Scientist: The target is an FMN-binding domain-containing protein from the FCB group: MTLALAVLLLTAQNPAAPPAKLVASIARLFGPGTRVDTLRVDTASVLRVSRADSLLGFAAVGNVLGKDQPITFLVAIDPADRLKDVDILVYREPYGGEVAYEPWRRQFRGKSAGDSLRVGKEIRSISGATISVHAVTRGVRRMLSDLTAWHQSGAIR

The starting binder is a nanobody: EVQLVESGGGLVQTGGSLRLSCTASGSIFDFLDLGWYRQVPGTQYELVAGIDLLGNTNYEDSVKGRFTISRDNAKNTLYLQMNSLKPEDTGMYYCAGRFGFRSPPSWGQGTQVTVSS

Folding the sequences together gives this model.
């Protein structure tokens, strides 16, 4: 079931506010004043981001296992199916959190499902964060592939 | 690593109410898409109510207006308020959470709800 919920539709009837880190990430990646709607595809929730009825792109929240704990991250794509950014929403281990730093994350910008997106090829590793780098890069690659396929097939629009 | 524990089931008369609770262990509750499912033995699991990470809710037609799903992210707890219960609401109720994109759902052990005539 597809539900449409604008950020400005957070009424007193909403039983829980969205996670603050998700809201902040969407605002940073797509700009302020956006409407976010939830689309359901297979077993996934996809966030459709728009402004004034114009599509700005899609985003999805993913989780991958780092060394011992999950890493929660956001993948955002533009309407042309290119990565806008990857954002680390929650990092839960004492080491490897450098994957949250903008200089590492910017390597993903502009990439598409046709790019290899592999550590040691297009994506540089980080000394002391190798496990997290591989986990996030793999998760981003899988999510970008799925988002792209769904957009191209019309399952999300 | 996500463990879900349901409580609040029991025996209740037709027209009565119950409130189910589901408490999550772990630190990712806020980002889960959550739901309540039910099963009469020998049948398929049926989604009763869902609530996504944005707070949007959805309900099976047969429970609309009678059941209310909610989440309290500060307490890592999902609720199902069940009012105007009917005998056909009898079943085992499960809390489920989907951790991540395409991850298999995590399920609780279930809590029995029995509605007598």
């Amino acid at each position: 079931m597809t539900l449409a919920l604008a950020v400005l539709l957070l009424t007193a009837q909403n039983p829980a506010a969205p996670p603050a880190k998700l809201v902040a990430s969407i605002a940073r990646l797509f700009g302020p004043g956006t409407r976010v709607d939830t689309l359901r595809v297979d077993t996934a929730s996809v966030l459709r981001v728009s402004r004034a009825d114009s599509l700005l792109g899609f985003a999805a929240v993913g989780n991958v296992l780092g060394k011992d704990q999950p890493i929660t991250f956001l993948v955002a794509i533009d309407p042309a199916d290119r990565l806008k950014d990857v954002d680390i929403l929650v990092y839960r281990e004492p080491y490897g959190g450098e994957v949250a730093y903008e200089p590492w994350r910017r390597q993903f910008r502009g990439k598409s499902a046709g790019d290899s997106l592999r550590v040691g090829k297009e994506i540089r590793s980080i000394s002391g964060a190798t496990i997290s780098v591989h986990a996030v890069t793999r998760g981003v690659r899988r999510m970008l592939s799925d988002l792209t396929a769904w957009h191209q097939s019309g399952a999300i629009r | 690593e996500v463990q879900l524990v349901e409580s609040g089931g029991g025996l209740v008369q037709t027209g009565g109410s119950l409130r189910l609770s589901c408490t999550a262990s772990g630190s990712i509750f806020d980002f889960l898409d959550l739901g309540w499912y039910r099963q009469v033995p020998g049948t398929q699991y049926e989604l009763v109510a869902g609530i996504d990470l944005l707070g949007n809710t959805n309900y099976e037609d047969s429970v609309k207006g009678r059941f209310t799903i909610s989440r309290d992210n500060a307490k890592n707890t999902l609720y199902l308020q069940m009012n105007s219960l009917k005998p056909e609401d009898t079943g085992m109720y499960y809390c489920a959470g989907r951790f991540g994109f395409r991850s298999p759902p995590s399920w609780g052990q279930g809590t029995q709800v029995t509605v007598s005539s």

Where does it sit?

Colleague: Numbering each chain sequentially, the binder's CDR1 lies against target Pro19, Thr72, Leu89, Val90 and Arg92. CDR2 meets target Pro18, Val36, Thr38 and Leu47, while CDR3 reaches Asn63 and the helix carrying Met143, Asp146 and Trp150. All structures and binding changes here are computed, not measured.

Scientist: Does mutating the binder's phenylalanine 99 to proline, in CDR3, tighten binding?

Colleague: No, it is predicted to bind about as tightly. A backbone hydrogen bond replaces the ring's packing against target Asn63, perhaps an even trade. The starting design remains the template, the best so far, which each trial builds on.

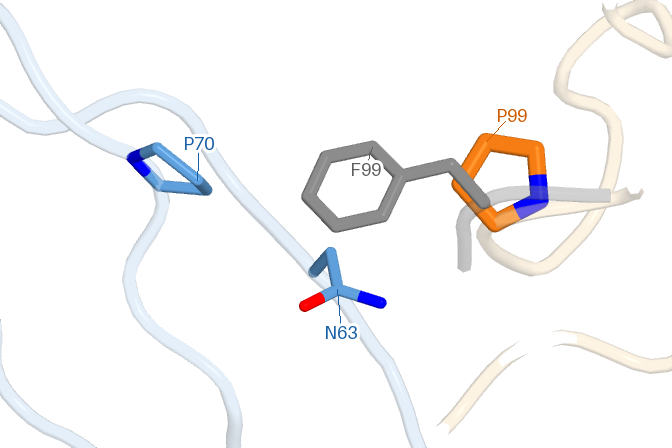
Phenylalanine 99 to proline near target Asn63 and Pro70, with the old side chain gray, the new orange and target residues blue. These views use one predicted model apiece and draw its polar contacts as dashes; the description keeps to bonds found in a majority of the models.

Scientist: Is leucine 54 to methionine, in CDR2, worse than the template?

Colleague: No, it is predicted to be better, and becomes the template. Methionine keeps leucine's contacts with target Pro18 and Leu47 but drops Val36, and binder Asp52 loses its hydrogen bond to target Thr38. A flexible chain may suit this hydrophobic patch, but the contacts don't explain the gain.

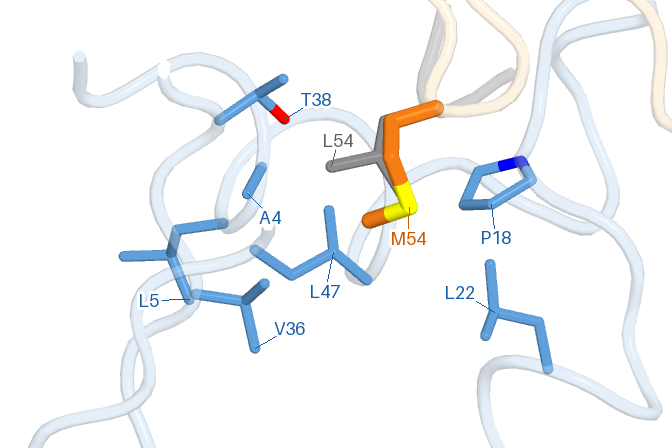
Leucine 54 to methionine near target Pro18, Val36 and Leu47.

Scientist: What would you expect from phenylalanine 31 to lysine, in CDR1?

Colleague: Expect much weaker binding. Phenylalanine nestles among target Pro19, Thr72, Leu89 and Val90, whereas the lysine variant has no reliable placement. This largely nonpolar pocket probably disfavors a charge.

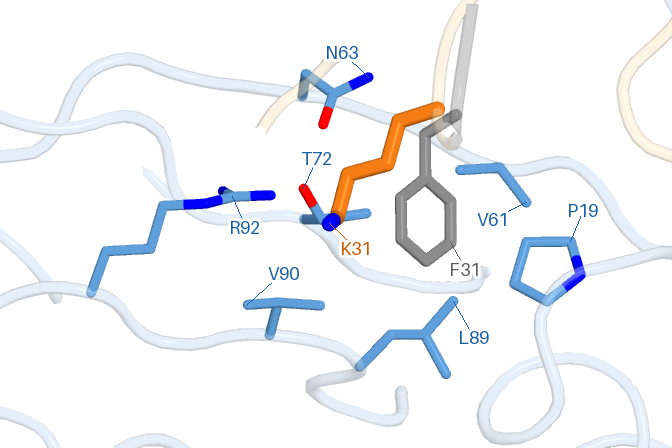
Phenylalanine 31 to lysine, overlaid on the template's pose, near target Pro19, Thr72, Leu89 and Val90.

Scientist: Would switching phenylalanine 99 to histidine improve our binder?

Colleague: No, it's a lateral change in the predictions. Packing against target Asn63 and Pro70 gives way to a backbone hydrogen bond with Asn63, as proline made. We keep the template.

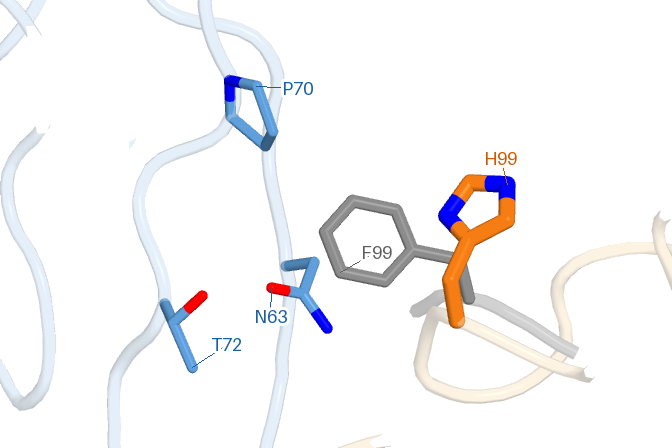
Phenylalanine 99 to histidine near target Asn63 and Pro70.

Scientist: Consider arginine 98 to lysine with phenylalanine 99 to serine. Does that raise, lower or preserve binding?

Colleague: It preserves predicted binding, so the template stays. Lysine rests against target Thr43 as arginine does, and serine makes that same backbone bond to target Asn63. Position 99 apparently needs no ring.

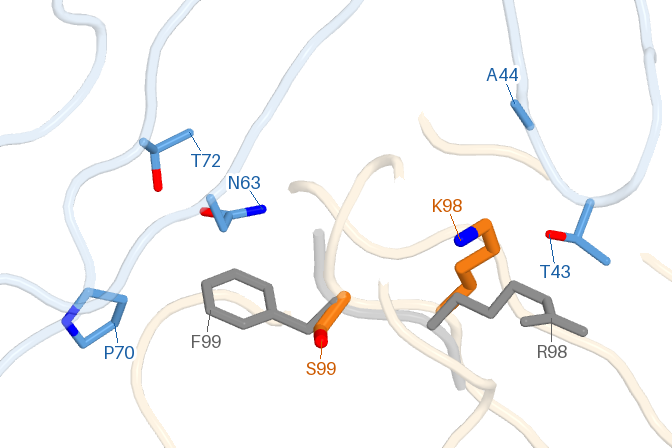
Arginine 98 to lysine and phenylalanine 99 to serine near target Thr43 and Asn63.

Scientist: Does phenylalanine 31 to glutamine with arginine 98 to histidine bind more tightly?

Colleague: No, far less tightly, by prediction. The template's contacts with the pocket and target Thr43 give way to an uncertain pose. Given the lysine result, I suspect the polar residue at 31, though this trial can't separate the mutations.

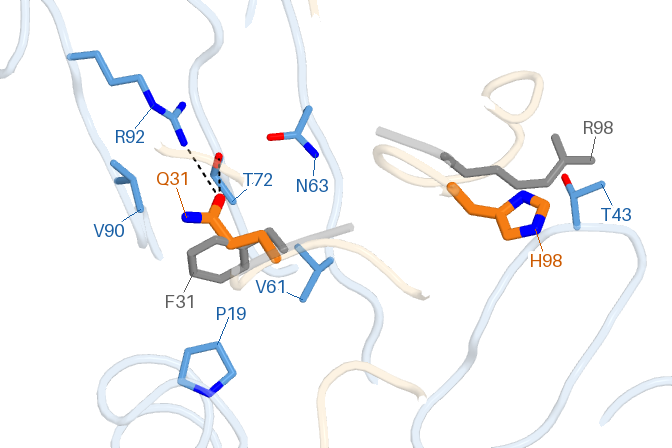
Phenylalanine 31 to glutamine and arginine 98 to histidine near target Pro19, Thr43 and Val90.

Scientist: Is aspartate 52 to isoleucine with asparagine 56 to serine, both in CDR2, any worse?

Colleague: No, it is modelled as equivalent, and isn't kept. Isoleucine leans on target Thr38, which aspartate only grazes, while serine gives up asparagine's hydrogen bond to that residue. The effects may cancel.

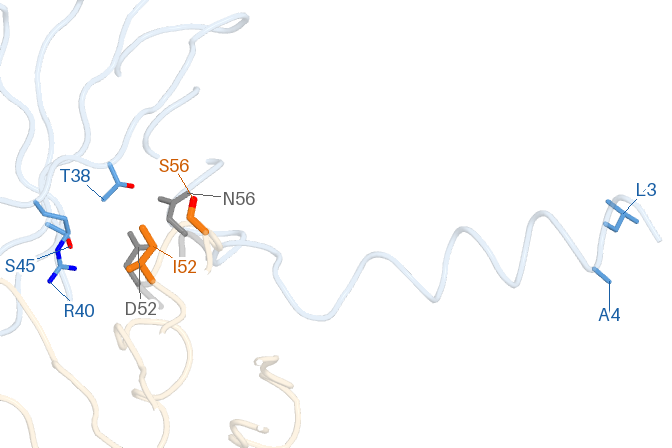
Aspartate 52 to isoleucine and asparagine 56 to serine near target Thr38 and Arg40.

Scientist: What should I expect from phenylalanine 99 to glutamate with phenylalanine 101 to alanine?

Colleague: Weaker binding, likely. Phe101 fills a hydrophobic hollow formed by target Ala44, Ala60, Met143, Leu147 and Trp150, beside Asp146; alanine reaches only Trp150. The emptied hollow is a plausible cause, but Glu99 also loses packing, merely brushing target Asn63 and its neighbors.

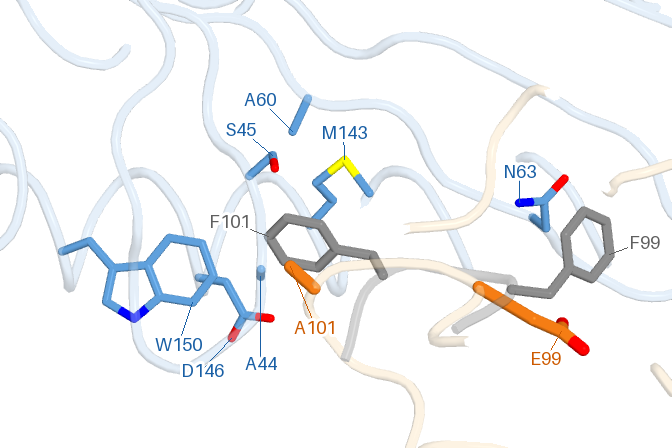
Phenylalanine 99 to glutamate and phenylalanine 101 to alanine near target Asn63, Met143 and Trp150.

Scientist: Would isoleucine 28 to glutamate with isoleucine 51 to serine be an improvement?

Colleague: No, a sideways move in the model, so the template stands. Both isoleucines are marginal at the interface. Glu28 only skims target Arg92, forming no salt bridge, and Ser51 loses a faint contact with target Ala16.

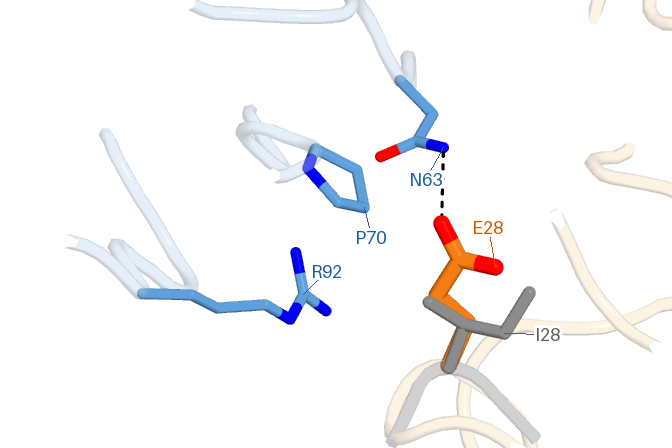
Isoleucine 28 to glutamate near target Pro70 and Arg92.

Scientist: Take asparagine 56 to tyrosine, arginine 98 to threonine and phenylalanine 101 to histidine. Is binding raised, lowered or preserved?

Colleague: Lowered, the predictions say. Tyr56 trades a hydrogen bond for packing on target Thr38, and Thr98 bonds to the backbone of target Thr43. His101 keeps target Ala44 and Trp150 and adds Asp42, but loses Ala60, Met143, Asp146 and Leu147. A smaller, polar ring may suit the hollow poorly, though its effect isn't isolated.

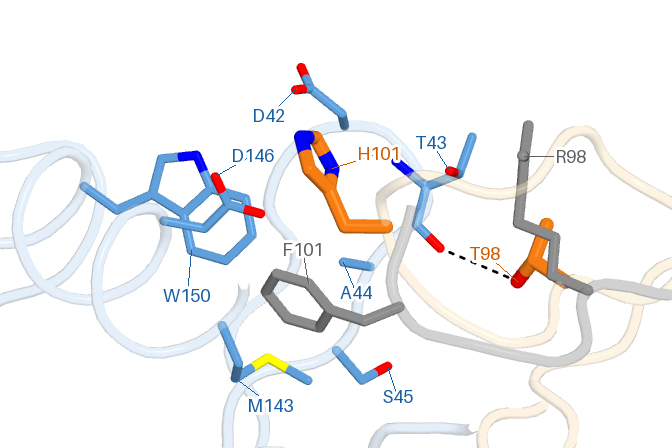
Arginine 98 to threonine and phenylalanine 101 to histidine near target Thr43, Met143 and Trp150.

Scientist: Does phenylalanine 31 to tryptophan with asparagine 56 to serine give tighter binding?

Colleague: Yes, predicted binding is far tighter, and both enter the template. Tryptophan keeps phenylalanine's pocket contacts and extends to target Leu22 and Val61. Ser56 makes a backbone hydrogen bond to target Arg40, and binder Asp52 takes over bonding to target Thr38. Fuller packing by the larger ring seems the likeliest reason, but serine may contribute.

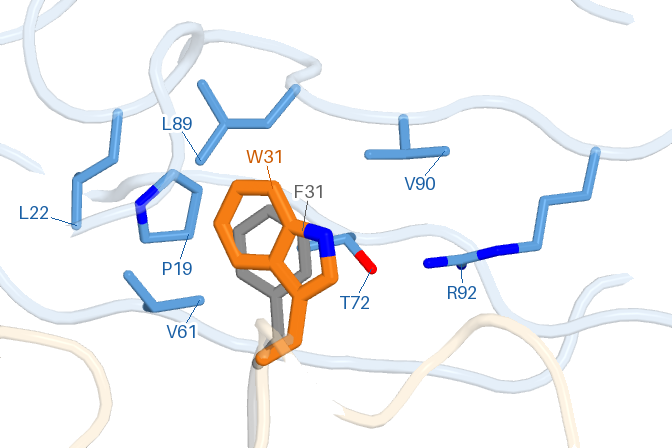
Phenylalanine 31 to tryptophan near target Pro19, Leu22, Val61 and Leu89.

Scientist: Is aspartate 52 to arginine with leucine 53 to alanine worse than this template?

Colleague: Yes, far worse in the predictions, with no dependable pose. Asp52 now pairs with target Arg40 as well as Thr38, and Leu53 sits against target Val61. Arginine would bring like charges together and alanine would shed hydrophobic contact; either could be responsible.

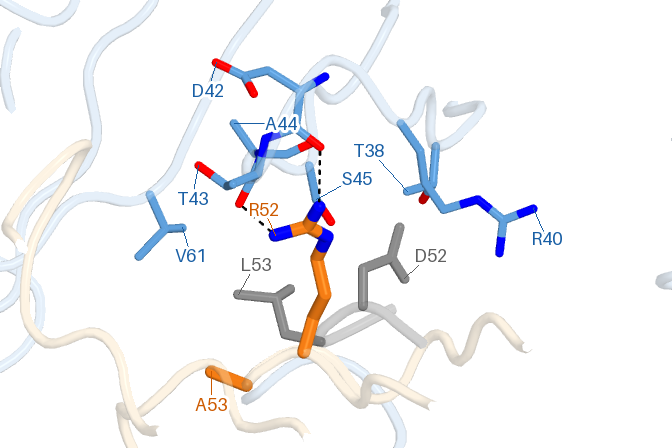
Aspartate 52 to arginine and leucine 53 to alanine near target Thr38, Arg40 and Val61.

Scientist: What would you expect of phenylalanine 99 to glycine?

Colleague: Expect far weaker binding. Backbone hydrogen bonds to target Asn63 replace the ring's packing, and binder Arg102 slips off target Trp150. Since proline, histidine and serine are tolerated in earlier templates, losing the ring is an incomplete explanation. Glycine may leave CDR3 too flexible.

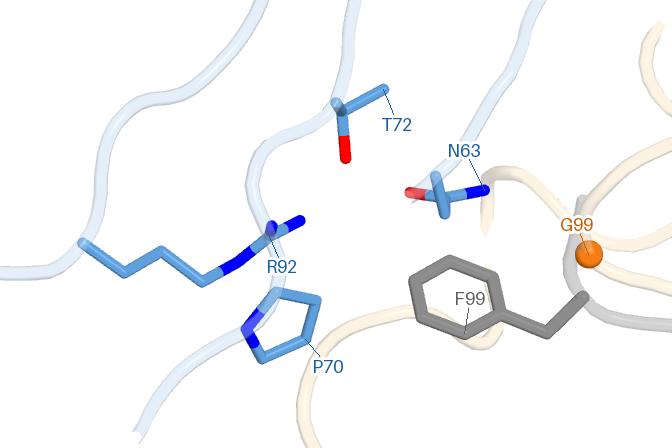
Phenylalanine 99 to glycine near target Asn63 and Pro70.

Scientist: Would serine 56 to threonine, phenylalanine 99 to methionine and arginine 102 to threonine improve the binder?

Colleague: No, that's a large predicted setback. Met99 retains the packing on target Asn63 and Pro70, but Thr56 lacks serine's bond to target Arg40. Thr102 contacts target Arg142, giving up arginine's salt bridges to Asp42 and Asp146 and its packing on Trp150. Losing the charge pairs may matter most, though the mutations come together.

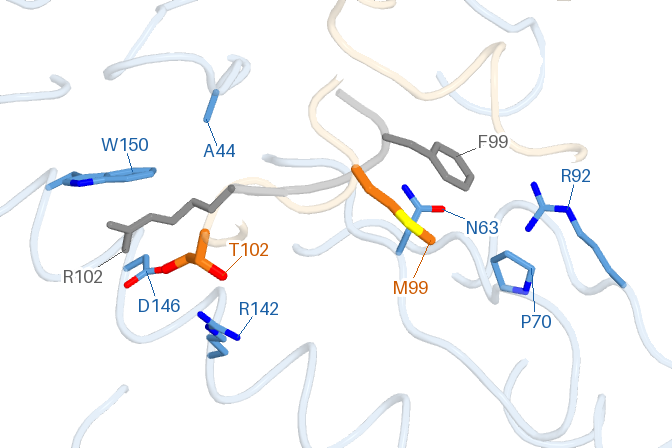
Phenylalanine 99 to methionine and arginine 102 to threonine near target Asn63, Arg142 and Asp146.

Scientist: Consider isoleucine 28 to aspartate, aspartate 30 to valine and aspartate 52 to tryptophan. Which way does binding move?

Colleague: Predicted binding rises, and all three join the template. Asp28 forms a salt bridge with target Arg92, and Val30 packs against target Pro19, turning glancing contacts into steady ones. Trp52 lies on target Thr38 and Arg40, while binder Asp33 takes over the salt bridge to Arg40. Binder Arg102 loses its link to target Asp42. No single mutation can take the credit.

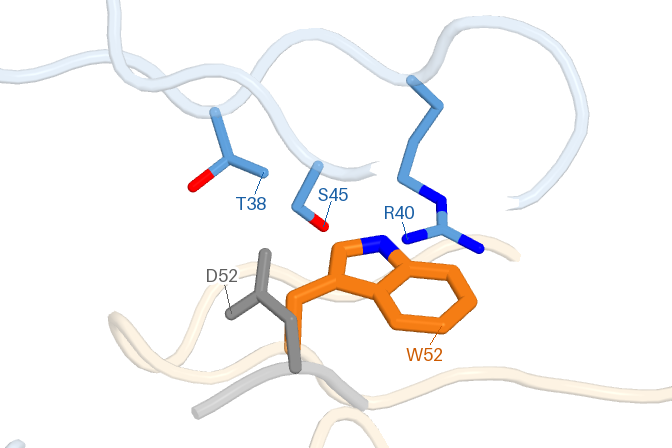
Aspartate 52 to tryptophan near target Thr38, Arg40 and Ser45.

Scientist: Does leucine 53 to tyrosine bind more tightly?

Colleague: No, it is predicted to be about level, so leucine stays. Tyrosine keeps target Leu22 and Val61, adds Ser45, Leu47 and a hydrogen bond to the Val61 backbone, but loses Pro19. More contacts need not mean a better fit.

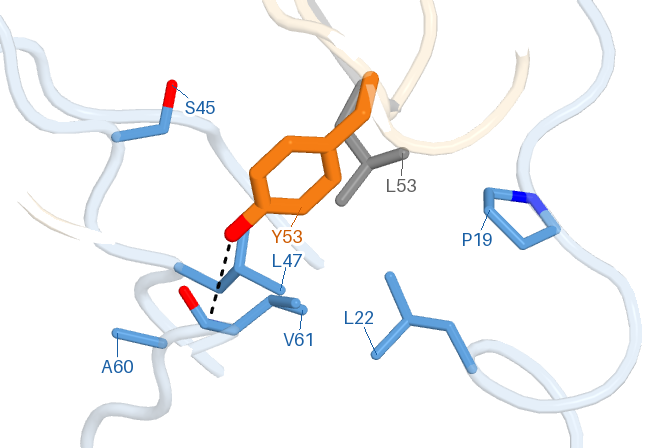
Leucine 53 to tyrosine near target Pro19, Leu22, Leu47 and Val61.

Scientist: Which design is best overall?

Colleague: The template carrying Asp28, Val30, Trp31, Trp52, Met54 and Ser56. It has a confidently modelled interface and is predicted to bind far better than the starting nanobody.

Its sequence is: EVQLVESGGGLVQTGGSLRLSCTASGSDFVWLDLGWYRQVPGTQYELVAGIWLMGSTNYEDSVKGRFTISRDNAKNTLYLQMNSLKPEDTGMYYCAGRFGFRSPPSWGQGTQVTVSS

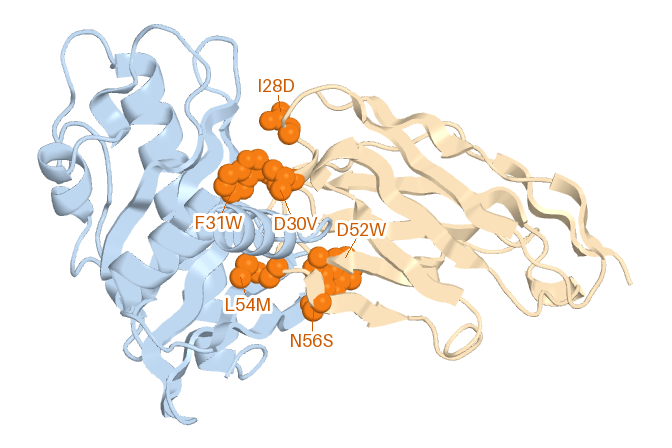
The final complex, with the target pale blue, the binder pale orange and side chains that differ from the start as orange spheres.

Scientist: So what does this target want from a binder?

Colleague: The predictions favor two aromatic anchors: tryptophan at binder position 31, in the pocket around target Pro19, Leu22, Leu89 and Val90, and phenylalanine at 101, against target Met143 and Trp150. Nearby, they favor hydrophobic packing from binder Val30, Trp52, Leu53 and Met54, with tyrosine also tolerated at 53. The best design adds complementary charges: binder Asp28 with target Arg92, Asp33 with target Arg40, and Arg102 with target Asp146.

They argue against charged or polar residues at 31 and glycine at 99, a position that otherwise accepts varied side chains. Less certainly, since the evidence comes from combined mutations, they disfavor a small or polar residue at 101, arginine at 52 alongside alanine at 53, and removing the positive charge at 102.